Designing a minibinder against a Leptospira MORN repeat protein

The target was a MORN repeat protein from Leptospira, possibly a single domain of it: MDEKKSLKSSMRSKYFIVLFFCIFVFCKSNQKICEGENCRNGKHTVPFENGDIFEGDFLEDIKHGFGKYQHLNGDTFEGEYKYGYKDGPGSYRYANGDQFIGNYVKGKKQGLGKYIFADGFILEGTWFQNELSGKAKITNAKGSLVLEGYWHQNSFIGFKPKQESNDTIEISNPK

The starting design was an 81-residue minibinder: MEEEDEKSKFKFVESLLLKIDEFLQELLEQDLSEDEIEKIIQERMERVVEENPEYAPVIERQFSFQWKLFKMTRDGEKERD

This is the structural model for those sequences.
Amino acid sequence: MDEKKSLKSSMRSKYFIVLFFCIFVFCKSNQKICEGENCRNGKHTVPFENGDIFEGDFLEDIKHGFGKYQHLNGDTFEGEYKYGYKDGPGSYRYANGDQFIGNYVKGKKQGLGKYIFADGFILEGTWFQNELSGKAKITNAKGSLVLEGYWHQNSFIGFKPKQESNDTIEISNPK
Amino acid sequence: MEEEDEKSKFKFVESLLLKIDEFLQELLEQDLSEDEIEKIIQERMERVVEENPEYAPVIERQFSFQWKLFKMTRDGEKERD
């Protein structure tokens, strides 16, 4: 009786066709380089498989120009993109109500920025490659100074630049 | 006398903030979840505030701010889809 062998052969053929079709369709739909008239240009809304949503400008299927990014966790970003990266002015809102306003270079926080806490405290400082680095100050919701000092790679390093002696601690000679 | 008192308080506060930063860096080197880290931070912050009540606003802000800075670094690498 060859019914069992014939059934196996038919099932292998069906699986092969389905697998081959899925691989081709899935691989083509995930290509990042576009060709011809099928390239997205201008403003589009794109839902991603991870649940994130982007609404903004594209140049040949690449984020380029102003855009809004909605993360599934509730975080949002709006600002400039260049060739798929955050680049230029931007605002990042955290789900907990905090906000960062500043500049990005190739997807990383860079330069002057402001971090606004949900309770109304504000940090103003300088970022380098996503890390607070340099002088920064924190004010409370009433605008009063809470802390001013120096950071390096997100670590607090004191009230004076690192190059000064540890023998004495002075803030602008407070007489 | 007042200038020396202010200089001493200033140095004490700086030392306190540096110790908080060291504590947080050491905590981050451990293999702990965010929930475990946040629980430990809360307990330590409460103790430091209890020992230094006049500096509570600065202490609380330093713990919260430094933790947020370190957490942002851990998450910032995911900003490209």
């Amino acid at each position: 009786m060859d019914e069992k062998k014939s059934l196996k052969s038919s099932m292998r053929s069906k699986y092969f066709i389905v697998l081959f079709f899925c691989i081709f369709v899935f691989c083509k739909s995930n290509q990042k380089i576009c060709e011809g008239e099928n390239c997205r240009n201008g403003k589009h809304t794109v839902p991603f498989e991870n649940g994130d949503i982007f609404e903004g400008d594209f140049l040949e299927d690449i984020k380029h120009g102003f855009g809004k990014y909605q993360h599934l966790n509730g975080d949002t970003f709006e600002g400039e993109y260049k060739y798929g990266y955050k680049d230029g002015p931007g605002s990042y809102r955290y789900a907990n109500g905090d906000q960062f306003i500043g500049n990005y270079v190739k997807g990383k926080k860079q330069g002057l920025g402001k971090y606004i806490f949900a309770d109304g405290f504000i940090l103003e400082g300088t970022w380098f490659q996503n890390e607070l680095s340099g002088k920064a100050k924190i004010t409370n919701a009433k605008g009063s100074l809470v802390l001013e000092g120096y950071w390096h790679q997100n670590s607090f390093i004191g009230f004076k630049p690192k190059q000064e002696s540890n023998d004495t601690i002075e803030i602008s000679n407070p007489k | 006398m007042e200038e020396e008192d202010e200089k001493s308080k200033f140095k004490f506060v700086e030392s306190l903030l540096l110790k908080i930063d060291e504590f947080l860096q050491e905590l981050l080197e451990q293999d702990l979840s965010e929930d475990e880290i946040e629980k430990i931070i809360q307990e330590r912050m409460e103790r430091v505030v209890e020992e230094n009540p006049e500096y509570a606003p600065v202490i609380e802000r330093q713990f919260s701010f430094q933790w947020k800075l370190f957490k942002m670094t851990r998450d910032g690498e995911k900003e490209r889809d």

The site lay mostly on the target's strands. The binder's first helix ran along target residues Ser155 to Phe159. Its third helix covered a hydrophobic patch that included Phe117, Leu123, Ile138 and Trp151, flanked by Asp98 and Asp119, and its tail reached the target's Lys86. All structures and effects on binding described here are computed estimates, presumably reasonable, and none was measured.

The first variant changed arginine 61 to tyrosine, and predicted binding was unchanged. In the third helix, the arginine had formed a salt bridge with the target's Asp119 and rested on Phe121. Tyrosine gave up the bridge but touched both Phe121 and Val146, perhaps an even trade. Arg61 stayed.

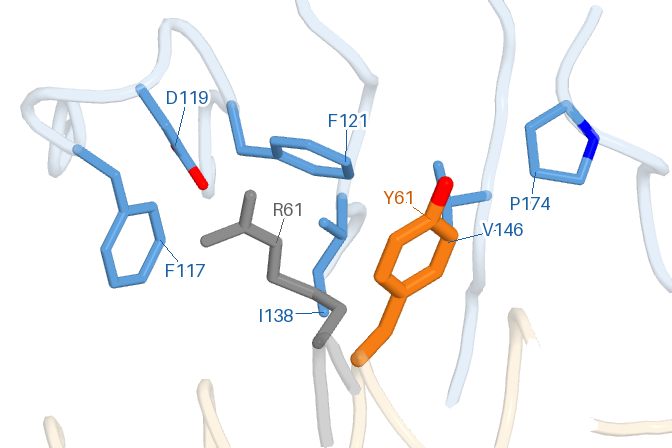
Arginine 61 to tyrosine near target Asp119, Phe121 and Val146, with the old side chain in gray, the new one in orange and target residues in blue. The close-ups each come from a single predicted structure, whose polar contacts are dashed; the description keeps to bonds found in a majority of the models.

Changing lysine 11 to threonine, aspartate 21 to histidine and glutamine 66 to tyrosine greatly reduced predicted binding. The complex could no longer be modelled reliably. Lys11 had made no lasting contact, but Asp21 had hydrogen-bonded to the target's Phe156 backbone, and Gln66 to its Trp151 and Asn154 backbone. Rings may have fitted these polar contacts poorly, though no single edit could be blamed.

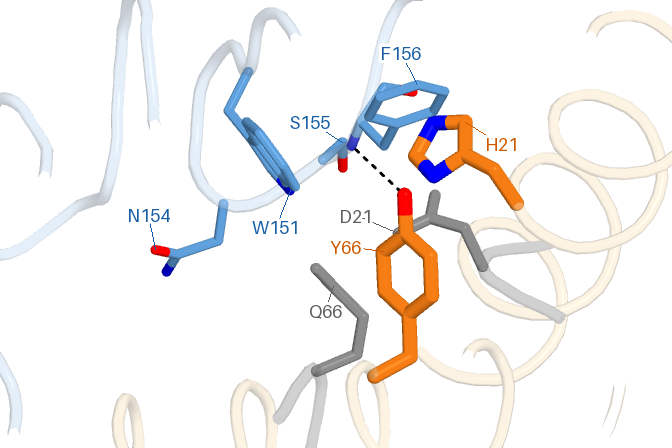
Aspartate 21 to histidine and glutamine 66 to tyrosine, with target Trp151, Asn154, Ser155 and Phe156.

Changing phenylalanine 65 to tyrosine, glutamine 66 to leucine and methionine 72 to alanine improved predicted binding. The binder shifted on the target. Where Phe65 had sat against the target's Leu123, Ile138 and Trp151, Tyr65 lay against Phe121, Val146 and Leu147, and the binder's Leu69 took over the vacated patch. Leu66 made no consistent contact, so the glutamine's hydrogen bonds were evidently dispensable. Met72 had touched the target's Tyr94 and Tyr115, whereas Ala72 met Tyr115 and Phe117. The binder's Lys68 switched its salt bridge from Asp98 to Asp119, displacing Arg61. The gain plausibly came from reseating the whole helix, and all three edits were carried forward.

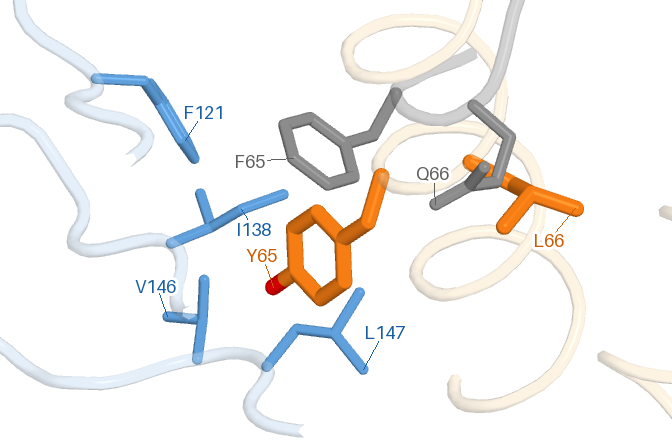
Phenylalanine 65 to tyrosine and glutamine 66 to leucine, with the old binder laid onto the new pose beside target Phe121, Ile138, Val146 and Leu147.

The next variant combined phenylalanine 10 to asparagine, glutamate 14 to leucine and alanine 72 to leucine, and predicted binding was sharply reduced. No dependable pose remained. Phe10 and Glu14 had both leaned on the target's Phe159, and Glu14 had also hydrogen-bonded to its backbone, which a leucine side chain cannot do. Leu72 might also have crowded the target's Tyr115 and Phe117.

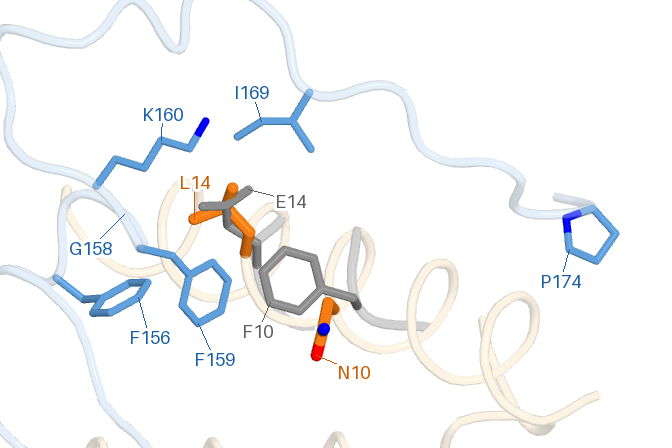
Glutamate 14 to leucine and phenylalanine 10 to asparagine, near target Gly158, Phe159 and Lys160.

With leucine 18 to tryptophan, lysine 68 to asparagine and alanine 72 to isoleucine, predicted binding was greatly reduced. Again the binder's placement was uncertain. Leu18 had nestled against the target's Phe156 and Ile157, where tryptophan may have been too large. Asparagine lacked the charge and reach that let Lys68 lie across the target's Phe117 and Phe121 and pair with Asp119. Position 72 had now been enlarged twice, but never alone, so crowding there remained only a suspicion.

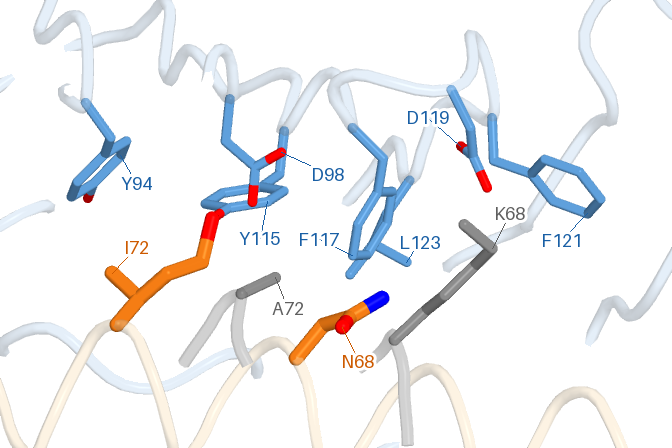
Lysine 68 to asparagine and alanine 72 to isoleucine, with target Tyr115, Phe117, Asp119 and Phe121.

Glutamate 14 to tyrosine, on its own, reduced predicted binding by a large margin. The glutamate had fitted against the target's Gly158 and Phe159 while bonding to the backbone, and with tyrosine no credible pose emerged. A bulky, rigid ring probably could not reproduce that arrangement.

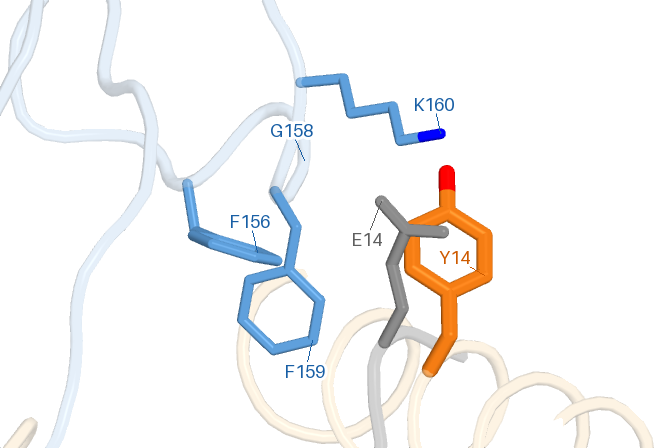
Glutamate 14 to tyrosine, with the variant laid onto the earlier design's pose near target Gly158 and Phe159.

Glutamate 14 to serine also reduced predicted binding severely. The pose was again unresolved, so excess bulk could not be the whole explanation. Serine was probably too short to reach the target's Phe159 backbone. Together with the leucine and tyrosine results, this suggested a need for both glutamate's length and its hydrogen-bond-accepting tip.

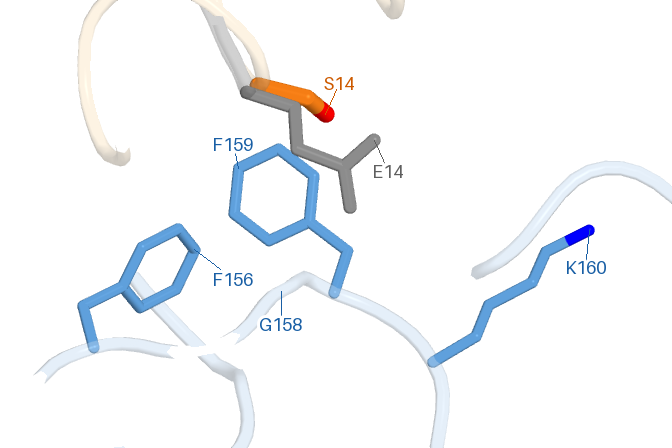
Glutamate 14 to serine, with the variant laid onto the earlier design's pose near target Phe156, Gly158 and Phe159.

When arginine 80 was changed to glutamate, predicted binding improved. In the best design so far, this tail residue had touched the target's Phe48 and Asn50 and made backbone hydrogen bonds with Lys63 and Tyr69. Glutamate formed salt bridges with the target's Lys63 and Lys86, lay against Tyr69 and hydrogen-bonded to Tyr81. A negative charge presumably suited the two lysines better. The pose shifted, bringing the binder's Lys78 to the target's Asn73 and Tyr92 and its Asp81 to Phe48, although its Glu77 lost a salt bridge with Lys109. The edit was kept.

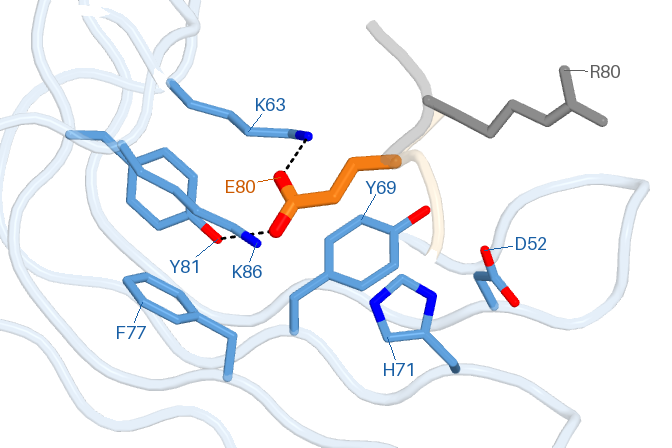
Arginine 80 to glutamate, among target Lys63, Tyr69, Tyr81 and Lys86.

Changing phenylalanine 10 to leucine, leucine 69 to valine and aspartate 75 to arginine greatly improved predicted binding. Leu10 only grazed the target's Phe159, and Val69 retained leucine's contacts with Leu123, Ile138 and Trp151. Asp75, just past the third helix, had made a backbone hydrogen bond with the target's Tyr94 but sat near the like-charged Asp98. Arginine formed a salt bridge with Asp98, rested on Tyr94 and hydrogen-bonded to Asn96 and Tyr115. Turning repulsion into attraction was the likeliest cause, though it was not tested alone. This variant became the best design so far.

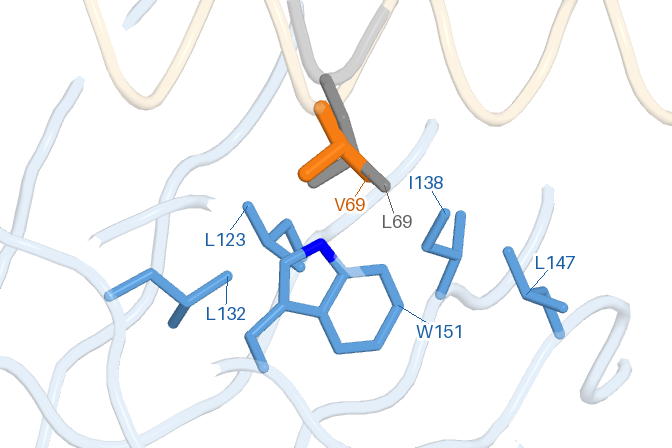
Leucine 69 to valine, with target Leu123, Leu132, Ile138, Leu147 and Trp151.

Predicted binding was essentially unchanged by leucine 18 to valine, aspartate 21 to glutamate and lysine 78 to tyrosine. The shorter Val18 kept the target's Phe156 but lost Ile157, while Glu21 preserved the bond to the Phe156 backbone. Tyr78, like lysine, touched the target's His71 and Asn73 and bonded to Tyr92 through the backbone. Elsewhere, the binder's Leu66 reached Phe156 and its Arg75 lost the bond to Tyr115. The edits were not retained.

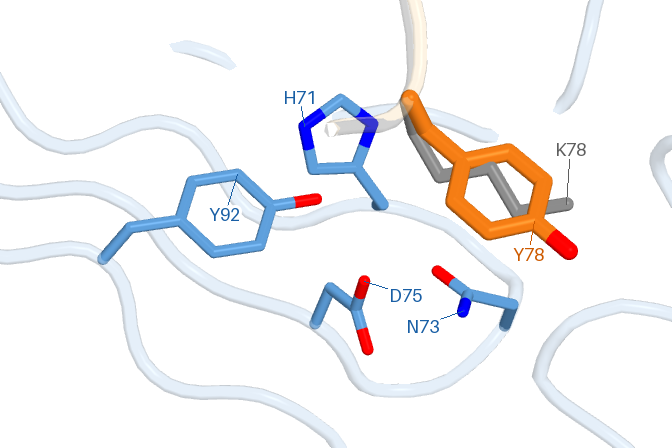
Lysine 78 to tyrosine, beside target His71, Asn73 and Tyr92.

Glutamate 79 to arginine left predicted binding about the same. Both side chains merely brushed the target's Asp52 and His71, which probably explained why charge mattered so little. The binder's Arg75 exchanged its bond to the target's Tyr115 for a backbone bond with Tyr94. Glu79 stayed.

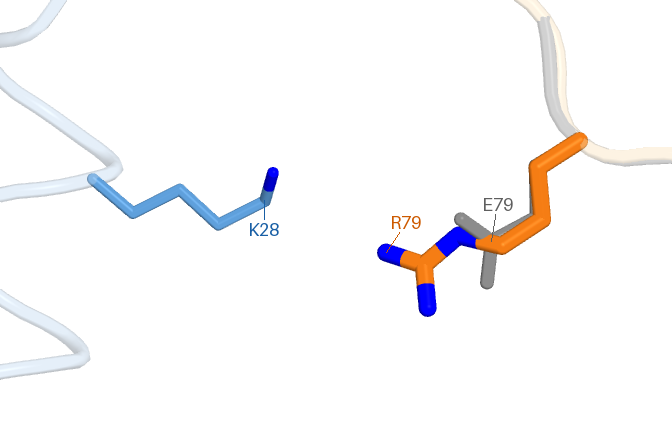
Glutamate 79 to arginine, with target Lys28.

After aspartate 81 to glutamine, predicted binding showed no real change. The terminal residue still touched the target's Phe48 and made backbone hydrogen bonds with Lys63 and Tyr69, adding only a contact with Asn50. Its side-chain charge seemed unimportant, and Asp81 was kept.

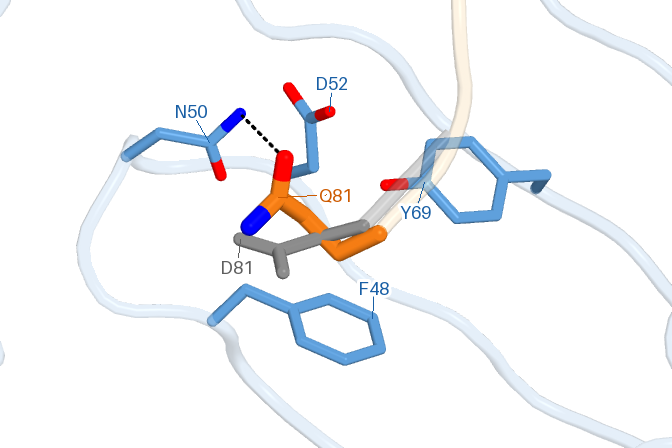
Aspartate 81 to glutamine, near target Phe48, Asn50, Asp52 and Tyr69.

Another variant combined glutamate 14 to serine, leucine 17 to lysine and valine 69 to leucine, and predicted binding was strongly reduced. Ser14 lost hold of the target's Gly158 and Phe159, and Lys17 lost leucine's hydrophobic contacts with Phe156 and Phe159. Leu69 touched the same residues as valine. The damage therefore probably lay in the first helix, where serine 14 alone had already been costly.

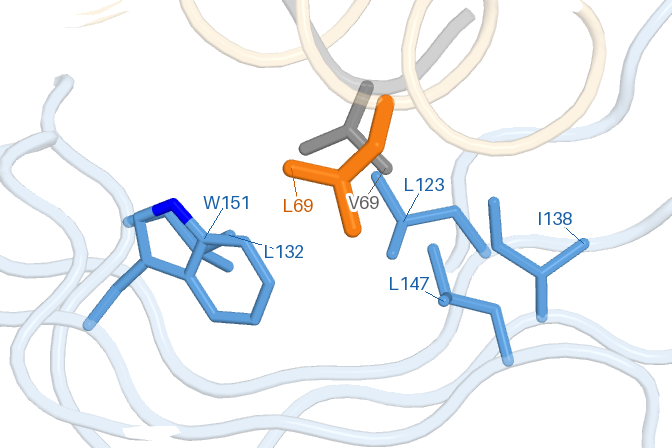
Valine 69 to leucine, against target Leu123, Ile138 and Trp151.

Glutamate 77 to aspartate, glutamate 79 to aspartate and aspartate 81 to glycine together left predicted binding unchanged. Asp77 kept the salt bridge with the target's Lys86 and the hydrogen bond to Tyr104, and added a bridge with Lys109. Position 79 remained peripheral. Gly81 lost the target's Phe48 and Lys63 but still bonded to Tyr69 through the backbone. Small gains and losses may have cancelled, and the edits were dropped.

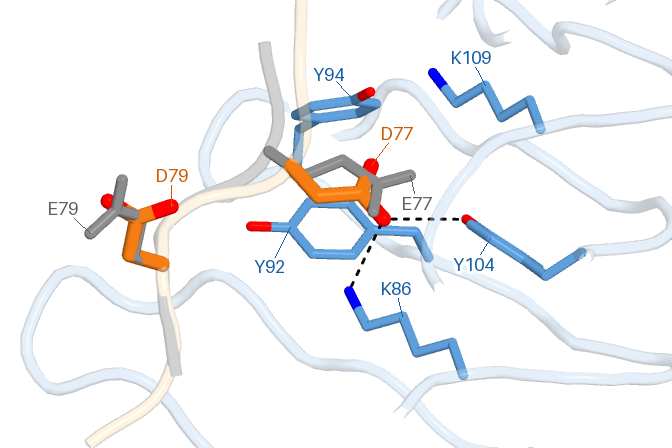
Glutamate 77 to aspartate and glutamate 79 to aspartate, with target Lys86, Tyr92, Tyr104 and Lys109.

Leucine 24 to phenylalanine made no appreciable difference to predicted binding. Neither side chain at this first-helix position made lasting contact with the target, and Leu24 stayed.

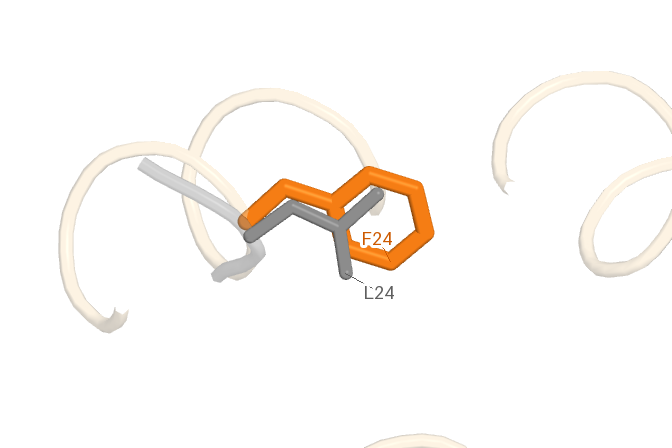
Leucine 24 to phenylalanine, with no target residue close enough to be drawn.

The best design overall carried Leu10, Tyr65, Leu66, Val69, Ala72, Arg75 and Glu80. Its interface was modelled with confidence, and its predicted binding was much improved over the start: MEEEDEKSKLKFVESLLLKIDEFLQELLEQDLSEDEIEKIIQERMERVVEENPEYAPVIERQFSYLWKVFKATRRGEKEED

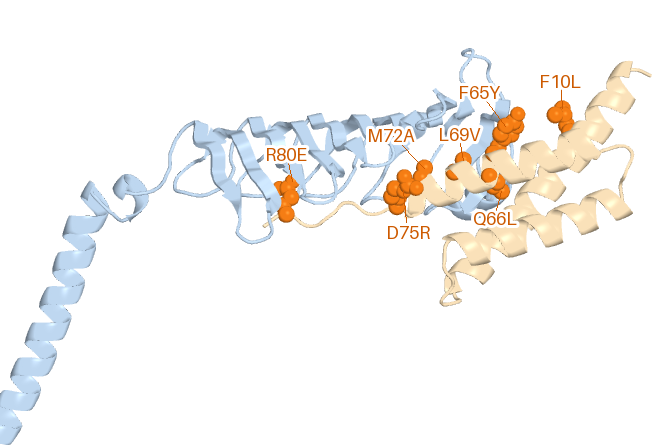
The whole final complex, with the target in pale blue, the binder in pale orange and side chains that differ from the start as orange spheres.

The predictions favored a binder that held this target in three places. The first helix needed glutamate at 14 to bond to the target's Phe159 backbone, supported by aliphatic side chains at 13, 17 and 18 and an acid at 21 along Phe156 to Phe159. The third helix did best with Tyr65 against the target's Phe121, Val146 and Leu147, Lys68 reaching Asp119, a branched hydrophobic residue at 69 over Leu123, Ile138 and Trp151, and alanine at 72. In the tail, the predictions favored complementary charges, with arginine at 75 facing the target's Asp98 and acids at 77 and 80 facing Lys86, Lys109 and Lys63. Binder positions 24, 79 and 81 tolerated the changes tried. The main things to avoid were replacing Glu14 and placing like charges together. Bulk at 18 or 72, rings at 21 or 66, lysine at 17 and the loss of Lys68 were also suspect, though each appeared only alongside other edits.